Biochemist: An arginine on our target, 5-hydroxyisourate hydrolase, reaches both chains of this antibody Fv.

The target sequence: MKNNPITTHVLDTSLGKPASGITIELLVQQDNKWRLLSSAVTNEDGRITDWQDNTWYQEKVDEQLFGTYKIVFLLEPYWQQQNLTAFYPSVDINFKLEDTRHHHIPLLLSPYGYSTYRGS

The starting Fv: VH: QVELVQSGAEVKKPGESLKISCKGSGYTSLMIEYGWVRQAPGKGLEWMGEILEIILFEEYSPSFQGQVTISADKSISTAYLQWSSLKASDTAMYYCARTDDAILVLAYWGQGTLVTVSS VL: DIALTQPASVSGSPGQSITISCTGTSSDFSNDSFISWYQQHPGKAPKLMIYEYTYRPSGVSNRFSGSKSGNTASLTISGLQAEDEADYYCSSTNIVKSRSVFGGGTKLTVL

Modelled complex:
């Protein structure tokens, strides 16, 4: 079984806790169009265990995965559960997968701001 | 460059409390995880737990849950390891370490704090 | 919990290659886990030598290489040198649960 090549961690920086129950979609760019690969939901630690359909990476060699990806965080239900008005109904983060190392795409989230980062 | 500077060596008696520190610098990450690792004299490394500084969220090894408190003060980039009542068996070297943004394992290590607990 | 299993000691002569094994359970080698390797000289803090089974951080000699087969990870040191004499630890990090465990360590002696 191959390691999950793309992971995330969603942290609510305004409440100081992991953001649980967020639906996340993963897409890959093909022919300048986005193709949905799979989805996941953050657990109580704000992390995903695996993608609901993991065949997109389990059935390929690592170099076949190289490309441009988009991870989409669907936030509106999360804000509604908090009984909050917030600026971002969703957040899209594009990134490149250009080597075989693990790619971790975090989201630091608040009602009127967000951040993501990647170390070198 | 990332640096972790730990507080100095401690000599304590059983039953005393102790809080040791680890001050980090030279990083650009928004998501900083500080880990604590114990090494008893002549023994191996034991992962004790970690704290995610940005939201002050800690995780403990089952072996250390309830035995120590991990905390942080993000305004001064400092993580802490604390005992409410030391035991002789707490005598060990204690390392703080942190992850790298792209390397999700303990990549940077402090110099260690020697804690000696004896009567 | 059960730690990763390493040999207590290994030895080699200058210029030789040696391999240190690290064996764990299927959970230690799950699709959410990575093995890393640390070098520790006496009185010094551990240094990360290998992460994600095979990758070297910047500044680590290419004489150090890592590999995986089933539930066993291996650290290979080629062209053995006197300064390689140290303790070596493997570690399994679960990146979903944010948990790590260390192996028992291996003392490398260069003869």
């Amino acid at each position: 079984m191959k390691n999950n090549p793309i992971t995330t961690h969603v942290l609510d920086t305004s409440l100081g806790k992991p953001a649980s129950g967020i639906t996340i979609e993963l897409l890959v760019q093909q022919d300048n169009k986005w193709r949905l690969l799979s989805s996941a939901v953050t657990n109580e630690d704000g992390r995903i265990t695996d993608w609901q359909d993991n065949t997109w990476y389990q059935e390929k060699v690592d170099e076949q995965l190289f490309g441009t990806y988009k991870i989409v965080f669907l936030l509106e239900p999360y804000w509604q559960q908090q009984n909050l008005t917030a600026f971002y109904p969703s957040v899209d983060i594009n990134f490149k997968l250009e080597d075989t190392r693990h790619h971790h795409i975090p989201l630091l989230l608040s009602p009127y701001g967000y951040s993501t980062y990647r170390g070198s | 460059q990332v640096e972790l500077v730990q507080s100095g060596a401690e000599v304590k008696k059983p039953g005393e409390s102790l809080k040791i520190s680890c001050k980090g610098s030279g990083y650009t990450s928004l998501m900083i995880e500080y880990g604590w690792v114990r090494q008893a004299p002549g023994k191996g490394l034991e992962w004790m737990g970690e704290i995610l500084e940005i939201i002050l969220f800690e995780e403990y090894s089952p072996s250390f849950q309830g035995q120590v408190t991990i905390s942080a003060d993000k305004s001064i980039s400092t993580a802490y390891l604390q005992w409410s009542s030391l035991k002789a068996s707490d005598t060990a070297m204690y390392y703080c370490a942190r992850t790298d943004d792209a390397i999700l394992v303990l990549a940077y290590w402090g110099q260690g704090t020697l804690v000696t607990v004896s009567s | 919990d059960i730690a990763l299993t390493q040999p207590a000691s290994v030895s080699g002569s200058p210029g030789q290659s040696i391999t240190i094994s690290c064996t764990g359970t299927s959970s230690d080698f799950s699709n959410d886990s990575f093995i890393s390797w640390y070098q520790q000289h006496p009185g010094k803090a551990p240094k990360l030598m290998i992460y994600e089974y095979t990758y070297r951080p910047s500044g680590v000699s290419n004489r150090f290489s890592g590999s995986k087969s089933g539930n066993t990870a291996s650290l290979t040191i080629s062209g053995l040198q006197a300064e390689d004499e140290a303790d070596y630890y493997c570690s399994s990090t679960n990146i979903v649960k944010s948990r790590s465990v260390f192996g028992g360590g291996t003392k490398l002696t260069v003869l």

Structural biologist: That is Arg47, which pairs with heavy-chain Glu33. Numbering runs sequentially along each chain, and residues without a chain label are the target's. All structures and binding effects here are computed estimates, untested by experiment.

Biochemist: Heavy-chain Met31 touches His9, Leu11, Pro106, Leu108 and Tyr117; light-chain Asn31 meets Met1, Asn3, Asn4 and Asp50. Does changing heavy-chain methionine 31 to valine and light-chain asparagine 31 to glutamine affect binding?

Structural biologist: Yes, predicted binding strengthens, making this the current lead. Valine gives up His9, Pro106 and a hydrogen bond to Tyr117, while the longer glutamine adds one to target Tyr57. That reach may help, though either replacement could be responsible.

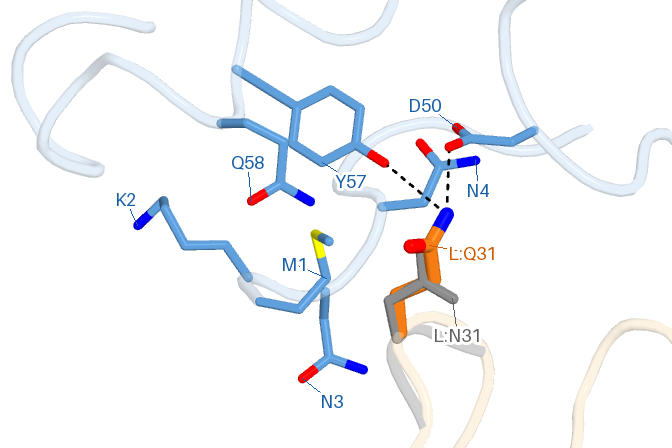
Light-chain asparagine 31 to glutamine near target Asp50 and Tyr57, with the old side chain gray, the new orange and the target blue. These views use one predicted model apiece and draw its polar contacts as dashes; a bond that most other predictions lack is treated as absent in the text.

Biochemist: Light-chain Phe34 rests against Asn3 and His102. Does light-chain phenylalanine 34 to arginine improve or spoil binding?

Structural biologist: It spoils predicted binding badly. Arginine keeps Asn3 and bonds to Asn4's backbone, but leaves His102, and neighboring hydrogen bonds to Asn3 disappear. The ring probably helps seat this loop.

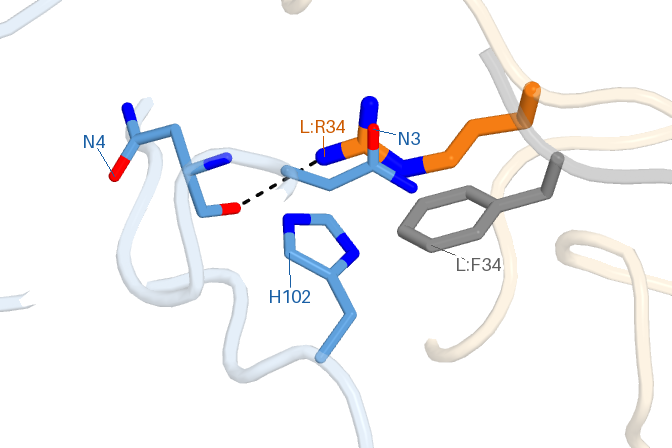
Light-chain phenylalanine 34 to arginine, with Asn3, Asn4 and His102.

Biochemist: Heavy-chain Leu52 contacts Leu11; light-chain Tyr51, in the framework, grazes Arg101. Which way do heavy-chain leucine 52 to arginine and light-chain tyrosine 51 to tryptophan move binding?

Structural biologist: Sharply downward, in the prediction. No reliable pose emerges, so blaming a charge beside hydrophobic Leu11 is only a guess.

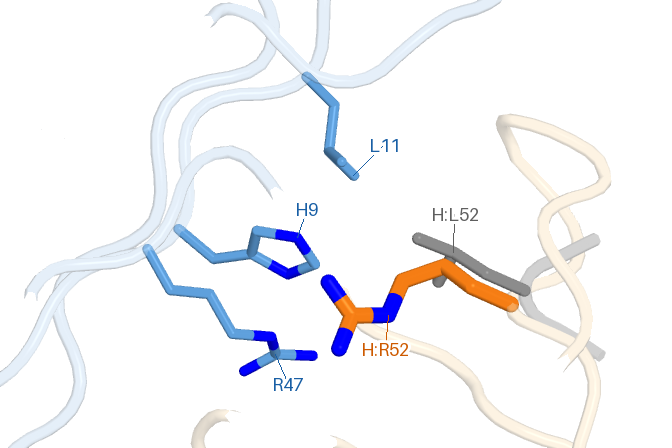
Heavy-chain leucine 52 to arginine, overlaid on the earlier pose near His9, Leu11 and Arg47.

Biochemist: Heavy-chain Asp101 lies against Tyr117 and Gly119. What affinity change is expected from heavy-chain aspartate 101 to serine, with light-chain phenylalanine 34 to threonine beside Asn3 and His102?

Structural biologist: A large predicted decrease. Serine keeps Tyr117 and bonds to Gly119's backbone, but threonine makes no lasting contact, perhaps being too short to replace the ring.

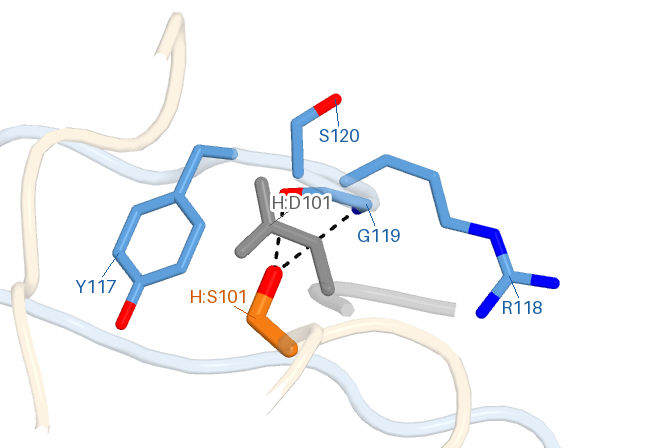
Heavy-chain aspartate 101 to serine, with Tyr117 and Gly119.

Biochemist: Light-chain Tyr53 brushes Asn3; light-chain Ile95 touches His102, and its backbone bonds to Arg47. Do light-chain tyrosine 53 to threonine and isoleucine 95 to glycine do anything?

Structural biologist: Yes, they weaken modelled binding. Threonine loses touch, glycine bonds to Asn43 instead, and the pose shifts, costing heavy-chain contacts with Leu108 and Pro18. The isoleucine may brace the orientation.

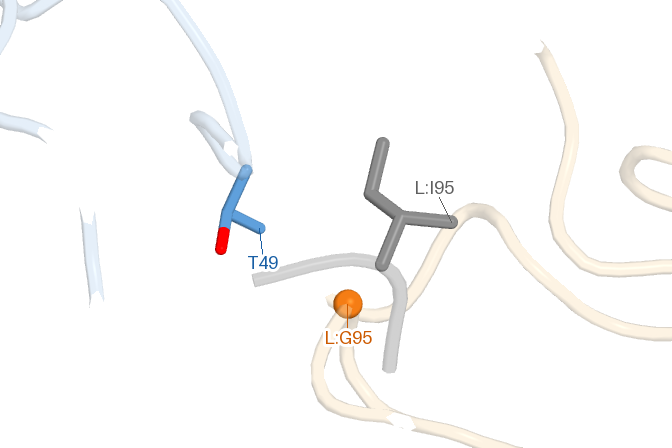
Light-chain isoleucine 95 to glycine near Thr49, with the old binder overlaid on the new pose.

Biochemist: Heavy-chain Leu30 meets Leu108 and Tyr117; heavy-chain Leu104 meets His104. Do heavy-chain leucine 30 to isoleucine and leucine 104 to phenylalanine help or hurt?

Structural biologist: They are predicted to hurt. Both keep their partners, and phenylalanine adds His102, while light-chain Tyr55 loses its packing against Thr100. These contacts don't readily explain the decline.

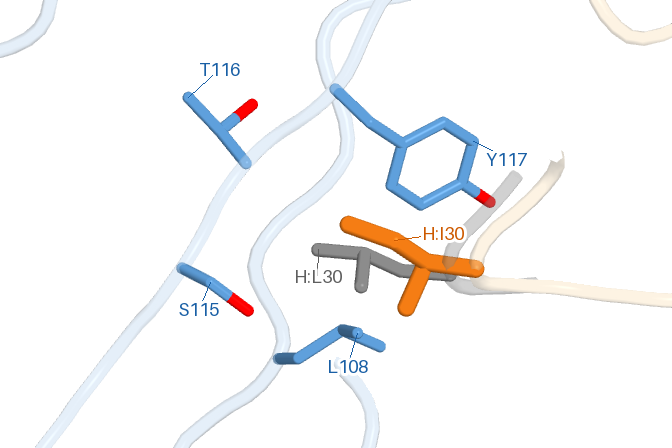
Heavy-chain leucine 30 to isoleucine, with Leu108 and Tyr117.

Biochemist: Heavy-chain Phe57 sits on Pro18; light-chain Asp32 skims Asn3, Asn4 and Thr49. Where do heavy-chain phenylalanine 57 to tyrosine and light-chain aspartate 32 to lysine take binding?

Structural biologist: Downward, as modelled. Tyrosine adds a hydrogen bond to Asp45 and lysine leans on Thr49, but light-chain Gln31 loses Met1 and light-chain Ile95 loses His102, possibly outweighing those gains.

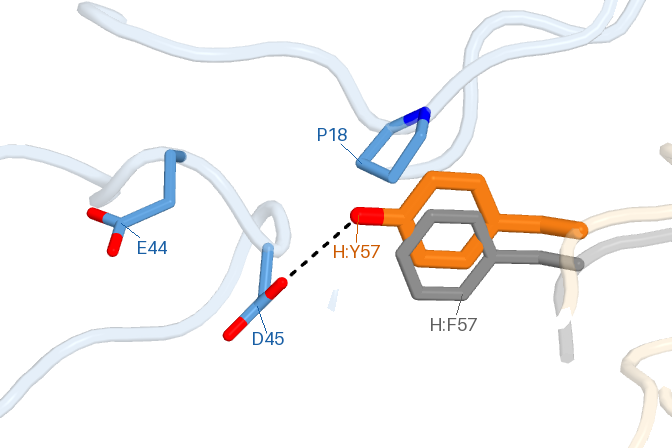
Heavy-chain phenylalanine 57 to tyrosine, with Pro18 and Asp45.

Biochemist: What is expected from heavy-chain aspartate 101 to isoleucine, at Tyr117 and Gly119, plus light-chain phenylalanine 34 to leucine, at Asn3 and His102?

Structural biologist: A decrease in computed affinity. Isoleucine retains only Tyr117, leucine just grazes Asn3, and the Arg47 salt bridge breaks. Hydrophobicity alone seems insufficient for this pair of positions.

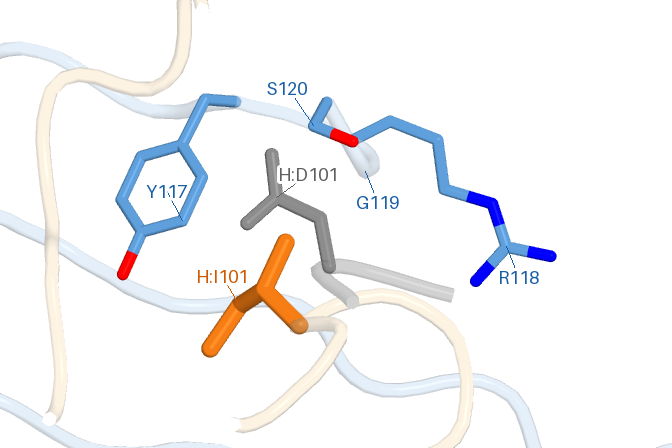
Heavy-chain aspartate 101 to isoleucine, with Tyr117 and Gly119.

Biochemist: Heavy-chain Ala102 touches Gly119, and light-chain Tyr51 brushes Arg101. Do heavy-chain alanine 102 to phenylalanine and light-chain tyrosine 51 to phenylalanine matter?

Structural biologist: Not really, the prediction is about neutral. Both rings contact Arg101, the heavy-chain one also meets Arg118 and Gly119, and light-chain Glu52 gains a salt bridge to Arg101. Stripping water from these arginines may offset the gains.

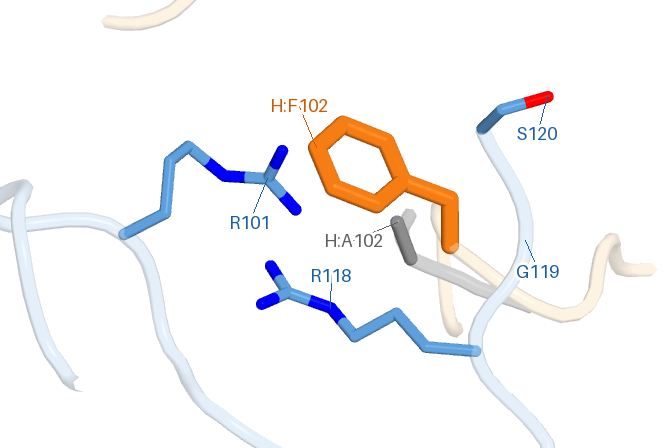
Heavy-chain alanine 102 to phenylalanine, with Arg101, Arg118 and Gly119.

Biochemist: Heavy-chain Ile55 covers Leu11, Thr13, Gly16, Lys17 and Pro18; light-chain Glu52 touches His102 and bonds to its backbone. Do heavy-chain isoleucine 55 to leucine and light-chain glutamate 52 to arginine improve or spoil things?

Structural biologist: They spoil computed binding severely. The pose is too uncertain to read, though reversing a charge near Arg101 could cause repulsion.

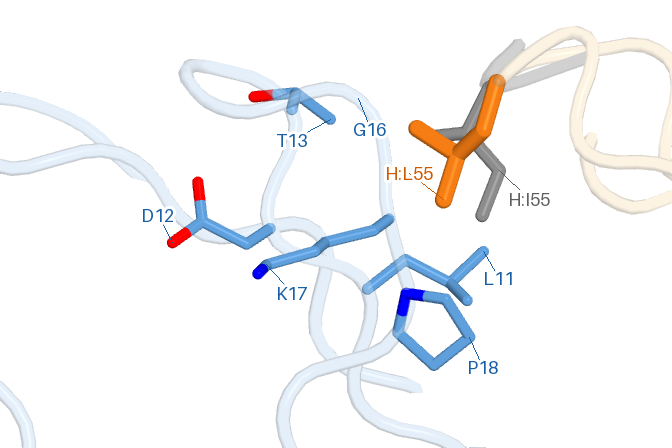
Heavy-chain isoleucine 55 to leucine, with Leu11, Lys17 and Pro18.

Biochemist: Which direction follows heavy-chain aspartate 101 to glutamate, at Tyr117 and Gly119, with heavy-chain leucine 104 to glycine, at His104?

Structural biologist: Downward, by prediction. Glutamate keeps Tyr117 but loses Gly119, and glycine has no side chain to offer His104. Either loss could matter.

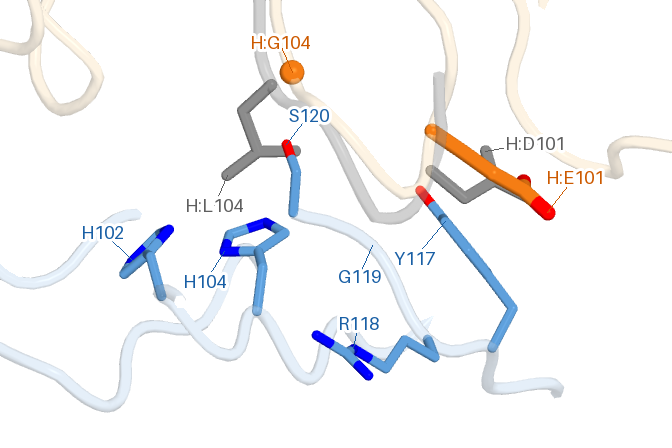
Heavy-chain aspartate 101 to glutamate and leucine 104 to glycine, with His104, Tyr117 and Gly119.

Biochemist: Light-chain Ser33 bonds to Asn3 through its own backbone; light-chain Val96 contacts Ile48 and Thr49. What should light-chain serine 33 to glutamine and valine 96 to histidine do to affinity?

Structural biologist: A large decrease is expected. Glutamine preserves that bond, and histidine touches Thr7 and hydrogen-bonds with Arg47, Ile48 and Thr49. However, light-chain Ile95 loses His102 and packing against Thr100 goes, so added bulk may unsettle the fit.

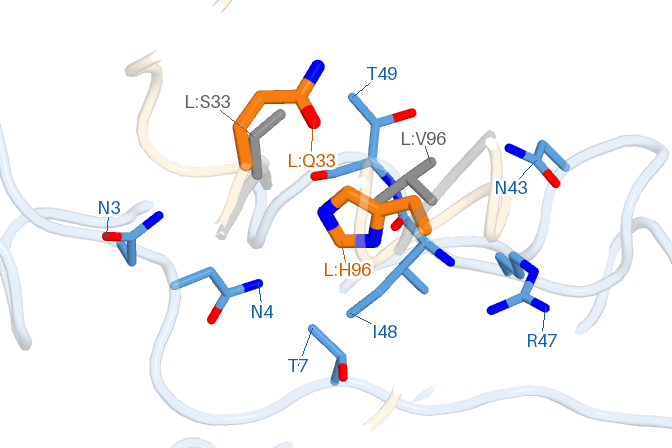
Light-chain serine 33 to glutamine and valine 96 to histidine, with Asn3, Ile48 and Thr49.

Biochemist: Do heavy-chain leucine 30 to proline, against Leu108 and Tyr117, and heavy-chain phenylalanine 57 to tryptophan, against Pro18, change anything?

Structural biologist: Yes, modelled binding strengthens, and this design becomes the current lead. Proline keeps both partners, while tryptophan spans Pro18 and Lys17. A stiffer loop, a broader ring or both may help.

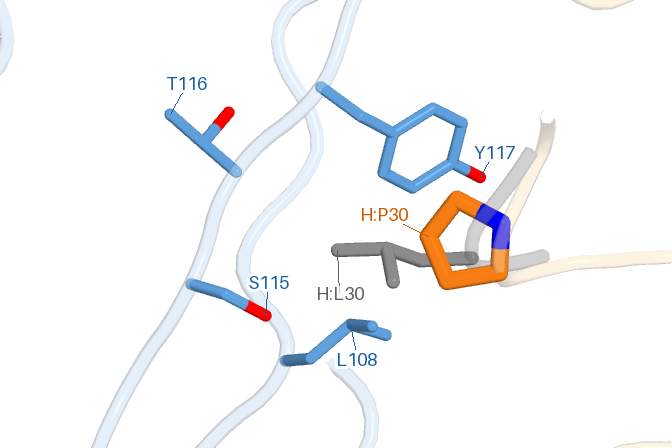
Heavy-chain leucine 30 to proline, with Leu108 and Tyr117.

Biochemist: Light-chain Val96 now rests on Thr49. Does light-chain valine 96 to serine help or hurt?

Structural biologist: It improves predicted binding and joins the current lead. Serine keeps Thr49 and its backbone bonds to Asn43, while light-chain Asp32 gains hydrogen bonds to Asn4 and Asp50's backbone. A smaller side chain probably lets these loops settle.

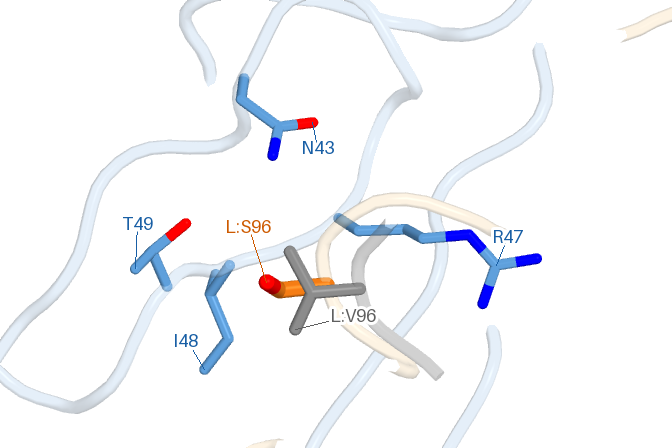
Light-chain valine 96 to serine, with Asn43 and Thr49.

Biochemist: Heavy-chain Glu59 faces the similarly charged Asp45, and light-chain Glu52 holds His102. Where do heavy-chain glutamate 59 to glutamine and light-chain glutamate 52 to aspartate move binding?

Structural biologist: Predicted binding stays roughly put, so the current lead stands. Glutamine hydrogen-bonds to Asp45, but the shorter aspartate scarcely reaches His102, and light-chain bonds to Asn3 are lost. The effects may cancel.

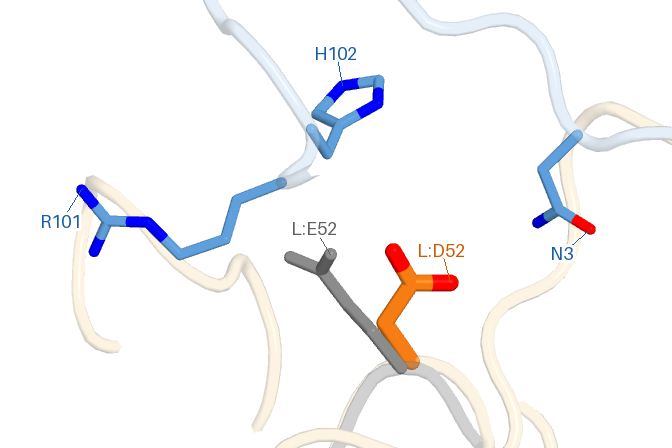
Light-chain glutamate 52 to aspartate, with Asn3, Arg101 and His102.

Biochemist: What is expected from light-chain phenylalanine 34 to arginine in this background, where the ring still touches Asn3 and His102?

Structural biologist: A decrease in predicted affinity. Arginine again trades His102 for Asn4's backbone, and light-chain Ser30 releases Asn3, supporting a structural role for the ring.

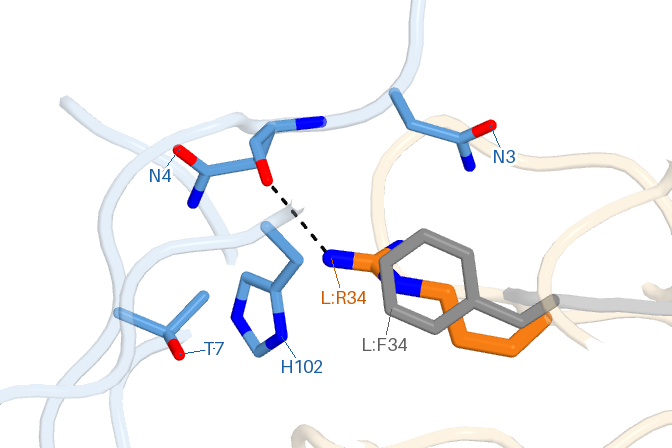
Light-chain phenylalanine 34 to arginine, with Asn3, Asn4, Thr7 and His102.

Biochemist: Which design is best overall?

Structural biologist: The one carrying heavy-chain Pro30, Val31 and Trp57 with light-chain Gln31 and Ser96. It is predicted to bind far better than the start, with a confidently modelled interface.

Its sequence: VH: QVELVQSGAEVKKPGESLKISCKGSGYTSPVIEYGWVRQAPGKGLEWMGEILEIILWEEYSPSFQGQVTISADKSISTAYLQWSSLKASDTAMYYCARTDDAILVLAYWGQGTLVTVSS VL: DIALTQPASVSGSPGQSITISCTGTSSDFSQDSFISWYQQHPGKAPKLMIYEYTYRPSGVSNRFSGSKSGNTASLTISGLQAEDEADYYCSSTNISKSRSVFGGGTKLTVL

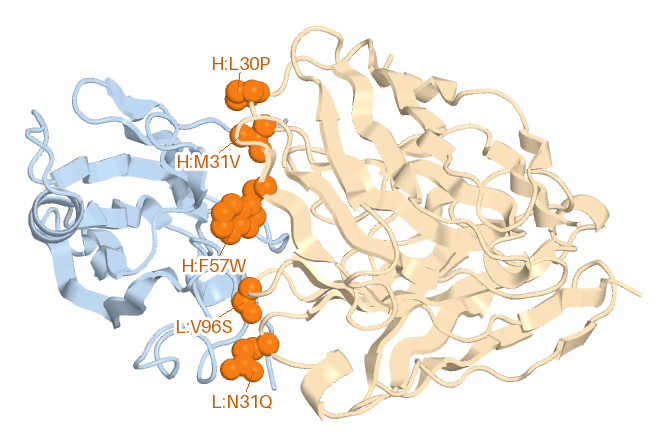
The final complex, target pale blue and binder pale orange, with replaced side chains as orange spheres.

Biochemist: So what does this target want?

Structural biologist: The predictions favor compact nonpolar residues at heavy-chain 30 and 31 against Leu108 and Tyr117, and a broad aromatic at heavy-chain 57 over Lys17 and Pro18. They also favor glutamine at light-chain 31 near Asp50 and a small residue at light-chain 96, although only that serine's benefit is isolated.

The favored designs retain heavy-chain Glu33 against Arg47, aliphatic side chains at heavy-chain 52, 55 and 104, and heavy-chain Asp101 beside Tyr117. They surround His102 with light-chain Phe34, Glu52 and Ile95. The predictions argue against arginine at light-chain 34 and, less certainly because the replacements are paired, arginine at either chain's position 52, glycine at packing positions and bulk at light-chain 96. Extra hydrogen bonds seem a poor trade for the packing around His102.